# Antibody variants against a bacterial microcompartment protein

The target is the bacterial microcompartment protein homohexamer from Haliangium ochraceum.

Target sequence: MADALGMIEVRGFVGMVEAADAMVKAAKVELIGYEKTGGGYVTAVVRGDVAAVKAATEAGQRAAERVGEVVAVHVIPRPHVNVDAALPLGRTPGMDKSA

Starting antibody Fv, numbered sequentially along each chain: VH: EVQLVESGGGLVQPGGSLRLSCAASGFTLGIFQMNWVRQAPGKGLEWVGEIRYGGGKITTHYAESVKGRFTISRDDSKNSLYLQMNSLKTEDTAVYYCARLNIIVVIIDGKKYVTSPWGQGTTVTVSS VL: DIVMTQTPLSLSVTPGQPASISCKSSQSLLDVDGDTWLNWVLQKPGQSPQRLIYEVSNRDSGVPDRFSGSGSGTDFTLKISRVEAEDVGVYYCMQTLTLPTFGQGTKLEIK

Predicted structure:
Amino acid sequence: MADALGMIEVRGFVGMVEAADAMVKAAKVELIGYEKTGGGYVTAVVRGDVAAVKAATEAGQRAAERVGEVVAVHVIPRPHVNVDAALPLGRTPGMDKSA
Amino acid sequence: EVQLVESGGGLVQPGGSLRLSCAASGFTLGIFQMNWVRQAPGKGLEWVGEIRYGGGKITTHYAESVKGRFTISRDDSKNSLYLQMNSLKTEDTAVYYCARLNIIVVIIDGKKYVTSPWGQGTTVTVSS
Amino acid sequence: DIVMTQTPLSLSVTPGQPASISCKSSQSLLDVDGDTWLNWVLQKPGQSPQRLIYEVSNRDSGVPDRFSGSGSGTDFTLKISRVEAEDVGVYYCMQTLTLPTFGQGTKLEIK
């Protein structure tokens, strides 16, 4: 099964939590991590099949918009093949995806 | 086993060009911000630039010392980050690292891990 | 750009003794949400850099608890409660509130 990735970037951690909660409730997706950057922006990342990821990100965006600013939504339908699907962002305990 | 592996370093004359690669494994590179950081021989660390997806598009930012000469790109199909270096100067001589500098939380089997991986570095020497 | 200034630039410590490194930023590293974007990075001899501390005082996964960070605003400190031989290297403070910048580095040696 090819895993897709879905991402929602929001202003503020609370908005990220709301987006993530809505995403996992709306479709069969797994929250695999998040990134905090300077300036208060947080990006949540989910994984699942393409249809589930698209549905999750739509629901997550709506939920996050009710409590904060959604900066971006992105779906990667076919991530690179050497991404370890059993390990989320970092693919090893204590380490992360793309790095 | 998350890895970042830089390659493409070498000896180049002033005014020349060189392209560095950073291959990522164990994670999808295109999700989060990626950085290039360099270290001149015997000197400290200097941030070179970043690439991120934000605000609905891919954006890049550069240190003033390299702006206009260096370009960061990525190829999501190869899970790789690139640094194109043009108009090289002797002061660009350094070891170049790709790295993730932000706070990244990875969730594995319900457990959270905070991580900031760096590559092993690739050496660029700019000399007549 | 935010300038990061470290003191001392070199430190020689007897094993088992504490060490302290200061970092000052030219601007506050506090963001509008109350987060402070100060990090500590260690580069051991012959190795790539590795982050030790994020957001002033939080240890990255796998960092021993003898490392602790403190500070606020523009003044920050990294402390090692009991220096061990494997702690040798160059320590950098780094801010990520804006485009990242590093301090000059502090070389820690065992005497």

Nothing here is measured in a lab: every structure and every outcome is a computed prediction.

Step 1. With heavy-chain isoleucine 104 changed to phenylalanine, in CDR-H3, the binder is predicted to hold the target slightly more firmly. Isoleucine rests against target Glu35, whereas the ring spreads across target Gly33, Tyr34 and Glu35 and reaches Val45 and Leu89. That broader coverage probably outweighs the losses nearby, including a backbone hydrogen bond between heavy-chain Gln33 and target Glu35. This variant becomes the current lead.

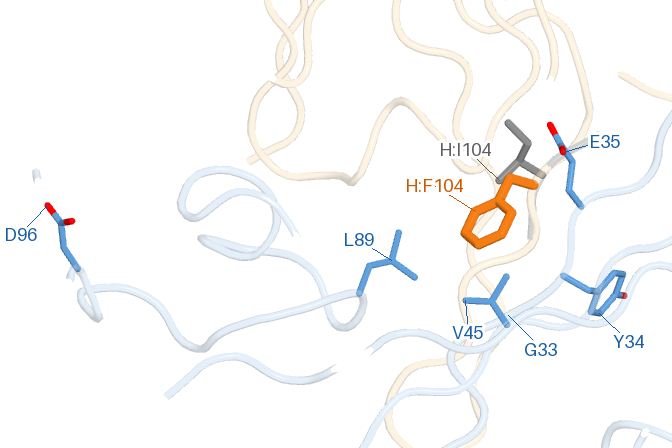
Heavy-chain isoleucine 104 (gray) to phenylalanine (orange), with target residues including Gly33, Tyr34 and Glu35 in blue. The close-ups each come from a single predicted structure, whose polar contacts are dashed; the description keeps to bonds found in a majority of the models.

Step 2. Within CDR-H1, changing heavy-chain glycine 26 to valine decreases predicted affinity. Glycine only brushes target Asn82, Val83 and Leu87. Valine settles against target Ala86, but the antibody shifts, separating heavy-chain Thr28 from target Leu5 and heavy-chain Ile31 from target Val45. The branched side chain may disturb how this loop sits. We keep glycine.

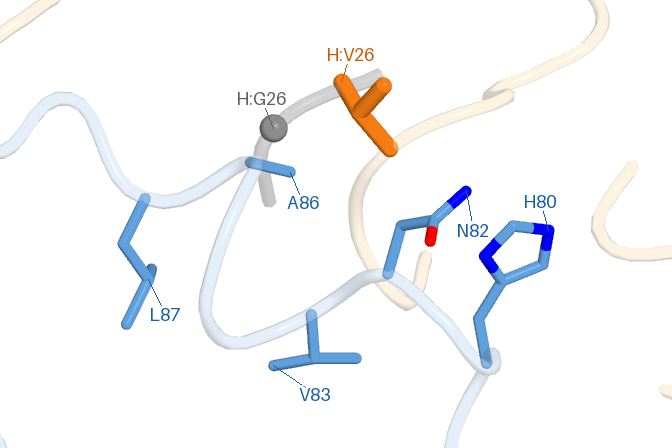
Heavy-chain glycine 26 to valine, with target Asn82, Val83, Ala86 and Leu87.

Step 3. Where we change heavy-chain phenylalanine 32 to asparagine and light-chain aspartate 33 to asparagine, predicted affinity is essentially preserved. In CDR-H1, the ring's contact with target Leu89 gives way to a faint touch on target Glu35. In CDR-L1, either side chain merely grazes target Gly12 and Gly40. The pose moves, and neither original residue appears essential, although opposing effects could cancel. The current lead stands.

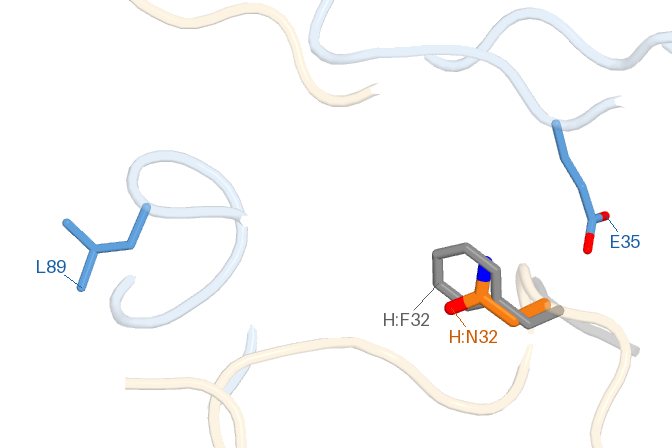
Heavy-chain phenylalanine 32 to asparagine, with target Glu35 and Leu89.

Step 4. With heavy-chain isoleucine 103 changed to glutamine, in CDR-H3, the modelled hold is less firm. Both residues make a backbone-to-backbone hydrogen bond with target Lys36, but only isoleucine also nestles against it, and the pose changes with glutamine. A nonpolar side chain plausibly suits the lysine's hydrocarbon stem better than an amide does. Isoleucine stays.

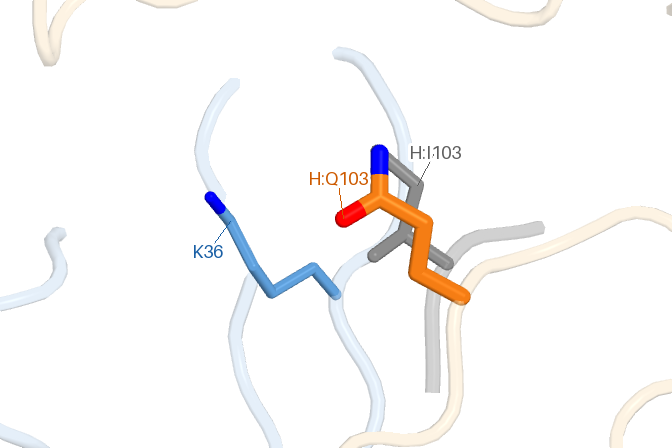
Heavy-chain isoleucine 103 to glutamine, with target Lys36.

Step 5. Within the heavy chain, changing arginine 52 to tyrosine and isoleucine 103 to tyrosine sharply decreases predicted affinity. In the current lead, the CDR-H2 arginine forms a salt bridge with target Glu9, and the CDR-H3 isoleucine lies along target Lys36. The variant cannot be placed reliably, so we have no new contacts to read. Lost charge and added bulk are both possible causes. Neither substitution is kept.

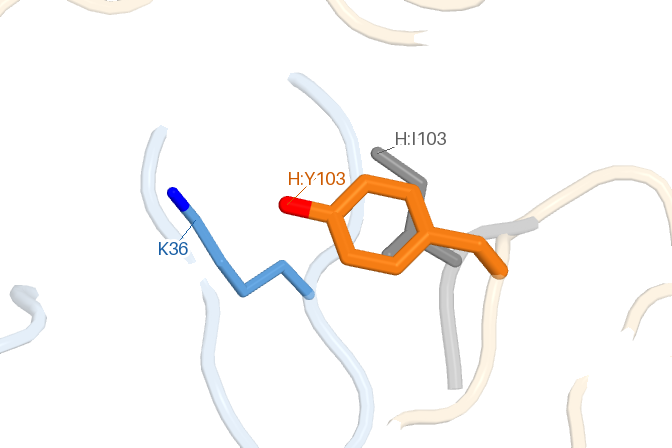
Heavy-chain isoleucine 103 to tyrosine, with target Lys36.

Step 6. Where we change light-chain glutamate 55 to glutamine, in CDR-L2, computed affinity stays about level. Glutamate forms a salt bridge with target Lys36, while the neutral amide hardly meets it. The charge may be dispensable because light-chain Asp35 can pair with the same lysine, as it does in the starting design. The current lead is unchanged.

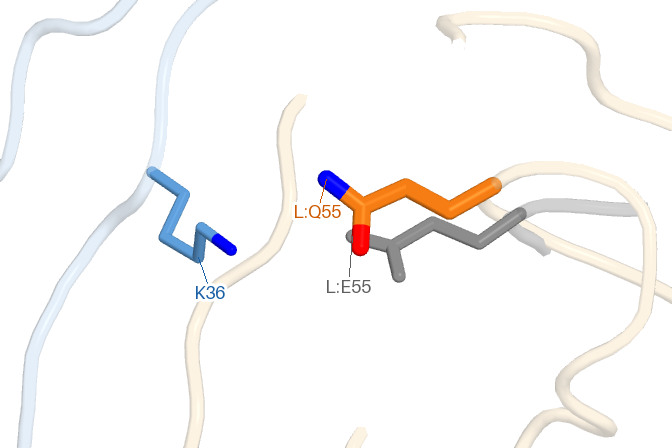
Light-chain glutamate 55 to glutamine, with target Lys36.

Step 7. With heavy-chain valine 105 changed to isoleucine, in CDR-H3, the binder is expected to hold less firmly. Both residues lie against target Tyr34 and hydrogen-bond to it, backbone to backbone. Elsewhere some contacts form, while heavy-chain Phe32 and Phe104 lose target Leu89. The local contacts do not explain the decline, though room for an extra carbon may be limited. We keep valine.

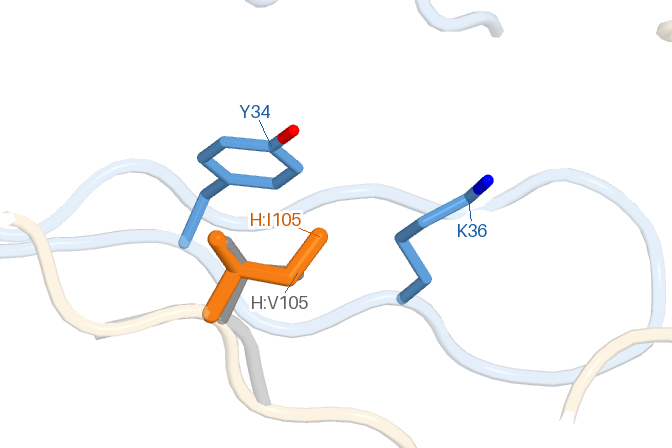
Heavy-chain valine 105 to isoleucine, with target Tyr34 and Lys36.

Step 8. Within CDR-H2, changing heavy-chain glycine 55 to alanine does not appreciably alter predicted affinity. Either residue just skims target Glu9, Val71 and Ala72. There seems to be space for a methyl group, but little for it to gain. The substitution is not carried forward.

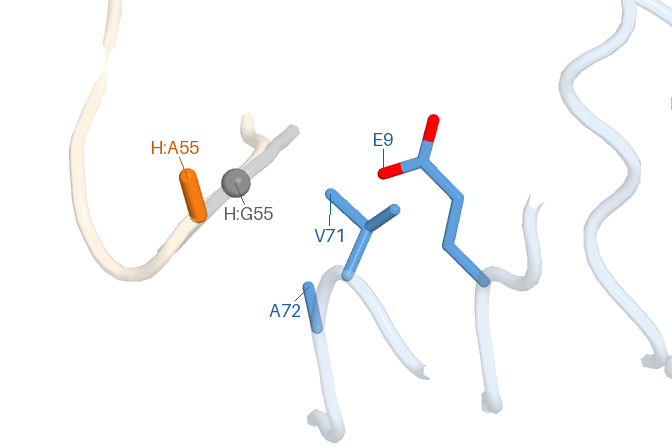
Heavy-chain glycine 55 to alanine, with target Glu9, Val71 and Ala72.

Step 9. Where we change heavy-chain valine 105 to tryptophan, predicted affinity falls steeply. The backbone bond and packing with target Tyr34 survive, but the antibody repositions. Heavy-chain Thr28 and Ile31 lose target Leu5 and Val45, respectively, and heavy-chain Arg52 loses its salt bridge to target Glu9. The large ring may fit only at the expense of the wider interface. Valine remains in the current lead.

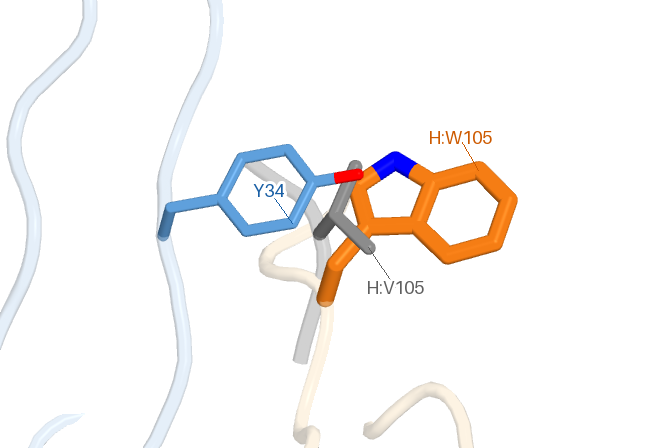
Heavy-chain valine 105 to tryptophan, with target Tyr34.

Step 10. With heavy-chain asparagine 102 changed to serine, in CDR-H3, the modelled hold is about as firm. Both residues sit against target Glu35 and Thr37, and the hydrogen bond switches from the threonine to the glutamate. Either small polar side chain seems adequate. The pose also shifts and parts heavy-chain Arg52 from target Glu9, suggesting that losing this salt bridge can be tolerated. We retain asparagine.

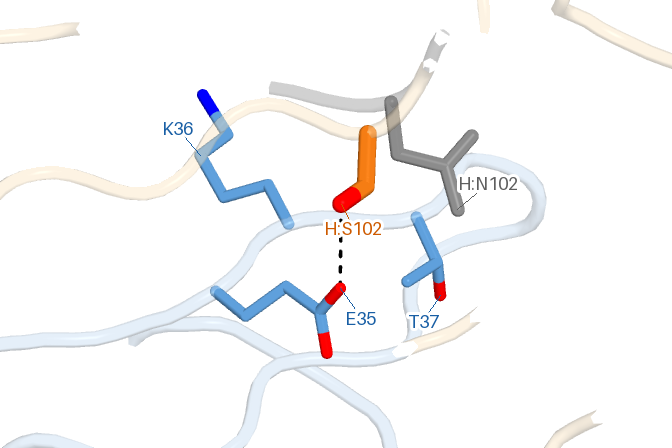
Heavy-chain asparagine 102 to serine, with target Glu35, Lys36 and Thr37.

Step 11. Within CDR-H3, changing heavy-chain valine 106 to glutamate and lysine 112 to glutamate increases predicted affinity. Valine only grazes target Ile32 and Gly33, whereas its replacement lies against target Leu89. Heavy-chain position 112 has marginal contact with target Tyr34 before and after. The loop becomes more negative, but neither glutamate forms a salt bridge with the target, and this step cannot divide the credit. Both enter the current lead.

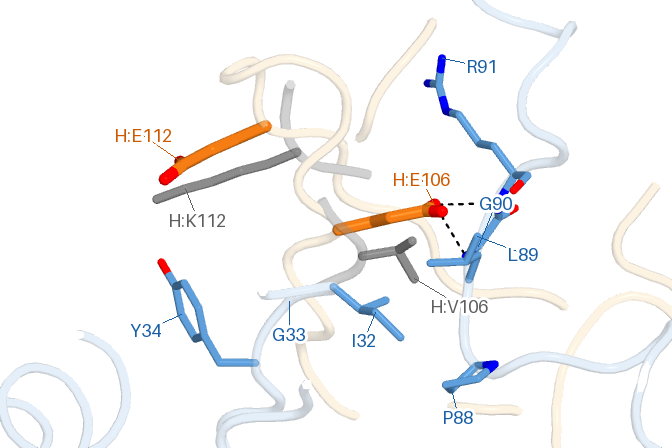
Heavy-chain valine 106 to glutamate and lysine 112 to glutamate, with target Ile32, Gly33, Tyr34, Leu89 and Arg91.

Step 12. Where we change heavy-chain glutamate 106 back to valine, computed affinity slips. The pose moves, and valine meets target Ala85 in place of Leu89. Because heavy-chain Glu112 is still present, this comparison isolates a contribution from heavy-chain Glu106. Its reach or its charge could be responsible, and we keep it.

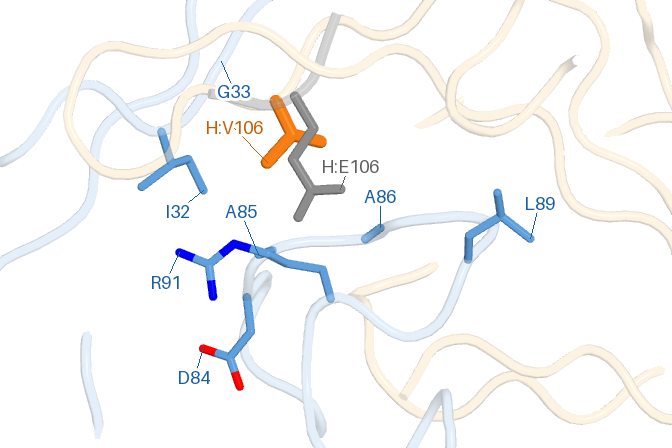
Heavy-chain glutamate 106 to valine, with target Ala85, Leu89 and Arg91.

Step 13. With heavy-chain phenylalanine 104 changed to lysine, the binder is predicted to hold far less firmly. The ring covers target Gly33, Tyr34 and Glu35, while lysine, in a shifted pose, scarcely reaches target Tyr34, Glu35 and Ala86. You might expect a salt bridge to that glutamate, but none appears. This stretch of strand seems to prefer a broad nonpolar face to a flexible, charged chain. Phenylalanine stays.

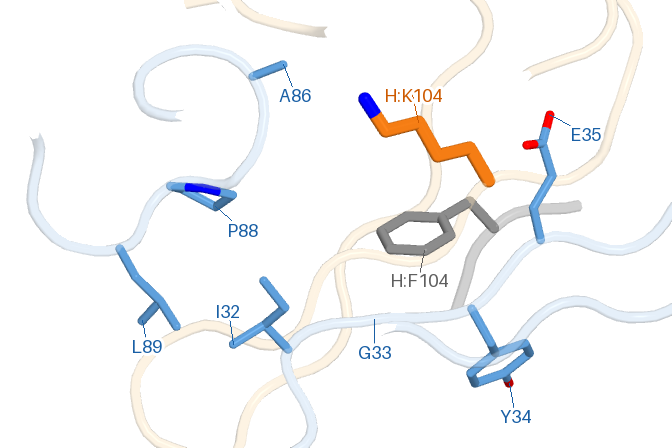
Heavy-chain phenylalanine 104 to lysine, with target Gly33, Tyr34, Glu35 and Ala86.

Step 14. Within the binder, changing heavy-chain valine 105 to tyrosine and light-chain tryptophan 37 to serine decreases predicted affinity. Tyrosine keeps the backbone bond and packing with target Tyr34 and adds target Lys36, as the pose shifts. In CDR-L1, tryptophan spans target Lys36, Thr37 and Gly38, while serine finds no lasting contact. Extra bulk at one site, lost surface at the other, or both could explain the result. Neither substitution goes forward.

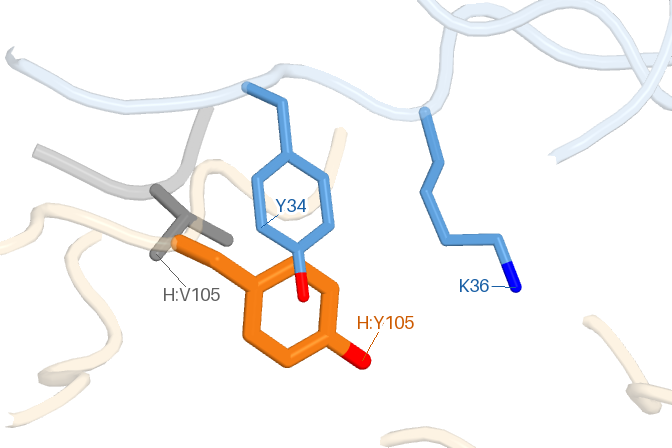
Heavy-chain valine 105 to tyrosine, with target Tyr34 and Lys36.

Step 15. Where we change heavy-chain phenylalanine 32 to asparagine and phenylalanine 104 to serine, modelled affinity drops. Asparagine turns a faint contact with target Glu35 into a hydrogen bond, but serine gives up the ring's coverage of target Gly33 through Glu35. Steps 3 and 13 make the serine the likelier cause, although it is not tested alone. The current lead keeps both rings.

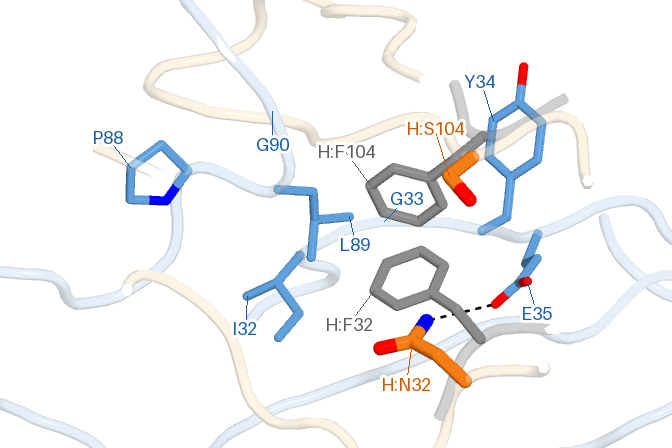
Heavy-chain phenylalanine 104 to serine and phenylalanine 32 to asparagine, with target Gly33, Tyr34 and Glu35.

Step 16. With heavy-chain asparagine 102 changed to serine, now alongside the glutamates from step 11, the predicted hold is about as firm. Serine maintains the packing against target Glu35 and adds a hydrogen bond to it, while the pose shifts. An added hydrogen bond need not bring a net gain, since polar groups give up water to form one. Asparagine again stays.

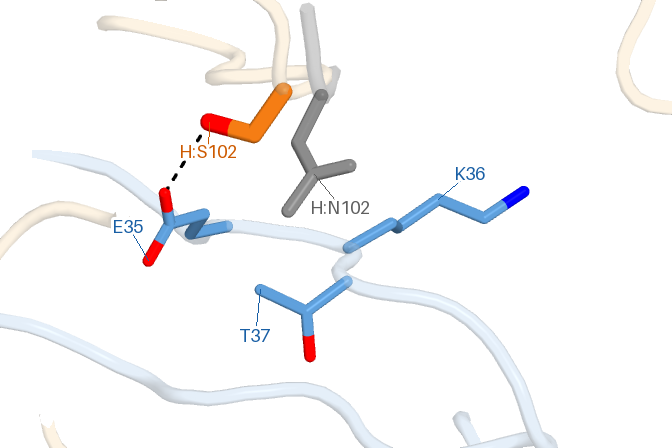
Heavy-chain asparagine 102 to serine, beside target Glu35, Lys36 and Thr37.

Step 17. Within CDR-L1, changing light-chain aspartate 33 to glutamine slightly increases predicted affinity. Aspartate only brushes target Gly40, whereas glutamine fits against the target's loop residues Gly12 and Gly40. Light-chain Asp31 also gains a hydrogen bond to the backbone of target Gly40. Length may matter more than removing the charge, since the shorter asparagine in step 3 only grazes these glycines. Glutamine joins the current lead.

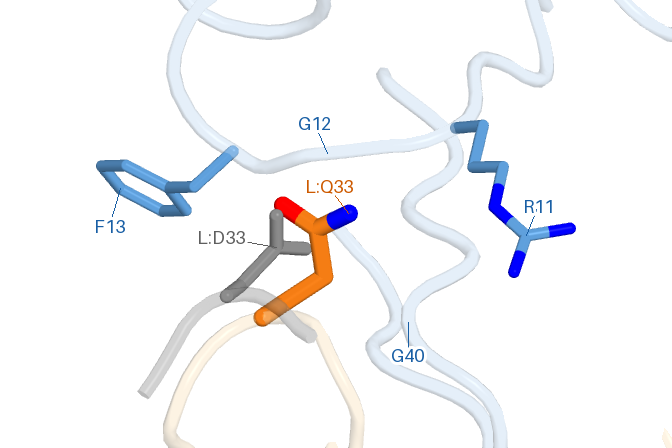
Light-chain aspartate 33 to glutamine, with target Arg11, Gly12, Phe13 and Gly40.

The best design overall is the one from step 17, which is predicted to bind far better than the start and has a confidently modelled interface. It carries heavy-chain isoleucine 104 to phenylalanine, valine 106 to glutamate and lysine 112 to glutamate, together with light-chain aspartate 33 to glutamine.

Final sequence: VH: EVQLVESGGGLVQPGGSLRLSCAASGFTLGIFQMNWVRQAPGKGLEWVGEIRYGGGKITTHYAESVKGRFTISRDDSKNSLYLQMNSLKTEDTAVYYCARLNIFVEIIDGKEYVTSPWGQGTTVTVSS VL: DIVMTQTPLSLSVTPGQPASISCKSSQSLLDVQGDTWLNWVLQKPGQSPQRLIYEVSNRDSGVPDRFSGSGSGTDFTLKISRVEAEDVGVYYCMQTLTLPTFGQGTKLEIK

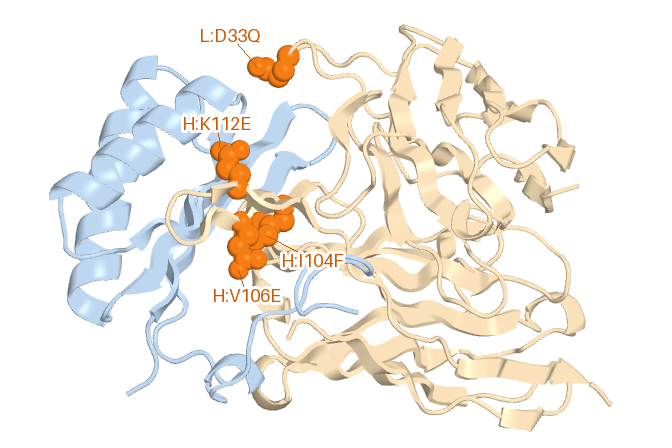
The whole final complex, with the target in pale blue, the binder in pale orange and side chains that differ from the start as orange spheres.

So what does this target want from a binder? The predictions favor a CDR-H3 that runs along its strand, with heavy-chain Ile103, Val105 and Ile107 bonding backbone to backbone with target Lys36, Tyr34 and Ile32, respectively. On that heavy-chain loop, they favor a small polar residue at 102, nonpolar isoleucine at 103, an aromatic ring at 104, compact valine at 105 and glutamate at 106. Heavy-chain Glu112 accompanies these, but its own contribution is not isolated.

Around that core, the preferred model places heavy-chain Ile31 on the target's nonpolar Leu5, Met7 and Val45, heavy-chain Tyr53 against target His74, and heavy-chain Arg52 opposite target Glu9. Light-chain Trp37 covers target Lys36 through Gly38, and light-chain Asp35 and Glu55 pair with that lysine, although the glutamate's charge appears optional. A longer neutral amide is slightly favored at light-chain position 33.

The predictions argue against valine at heavy-chain 26, glutamine at heavy-chain 103, lysine or probably serine at heavy-chain 104, and side chains larger than valine at heavy-chain 105. Replacing heavy-chain Arg52 or light-chain Trp37 also calls for caution, though each is changed only as part of a pair. Above all, they favor preserving the backbone pairing and fitting each side chain's size and shape to the strand beside it.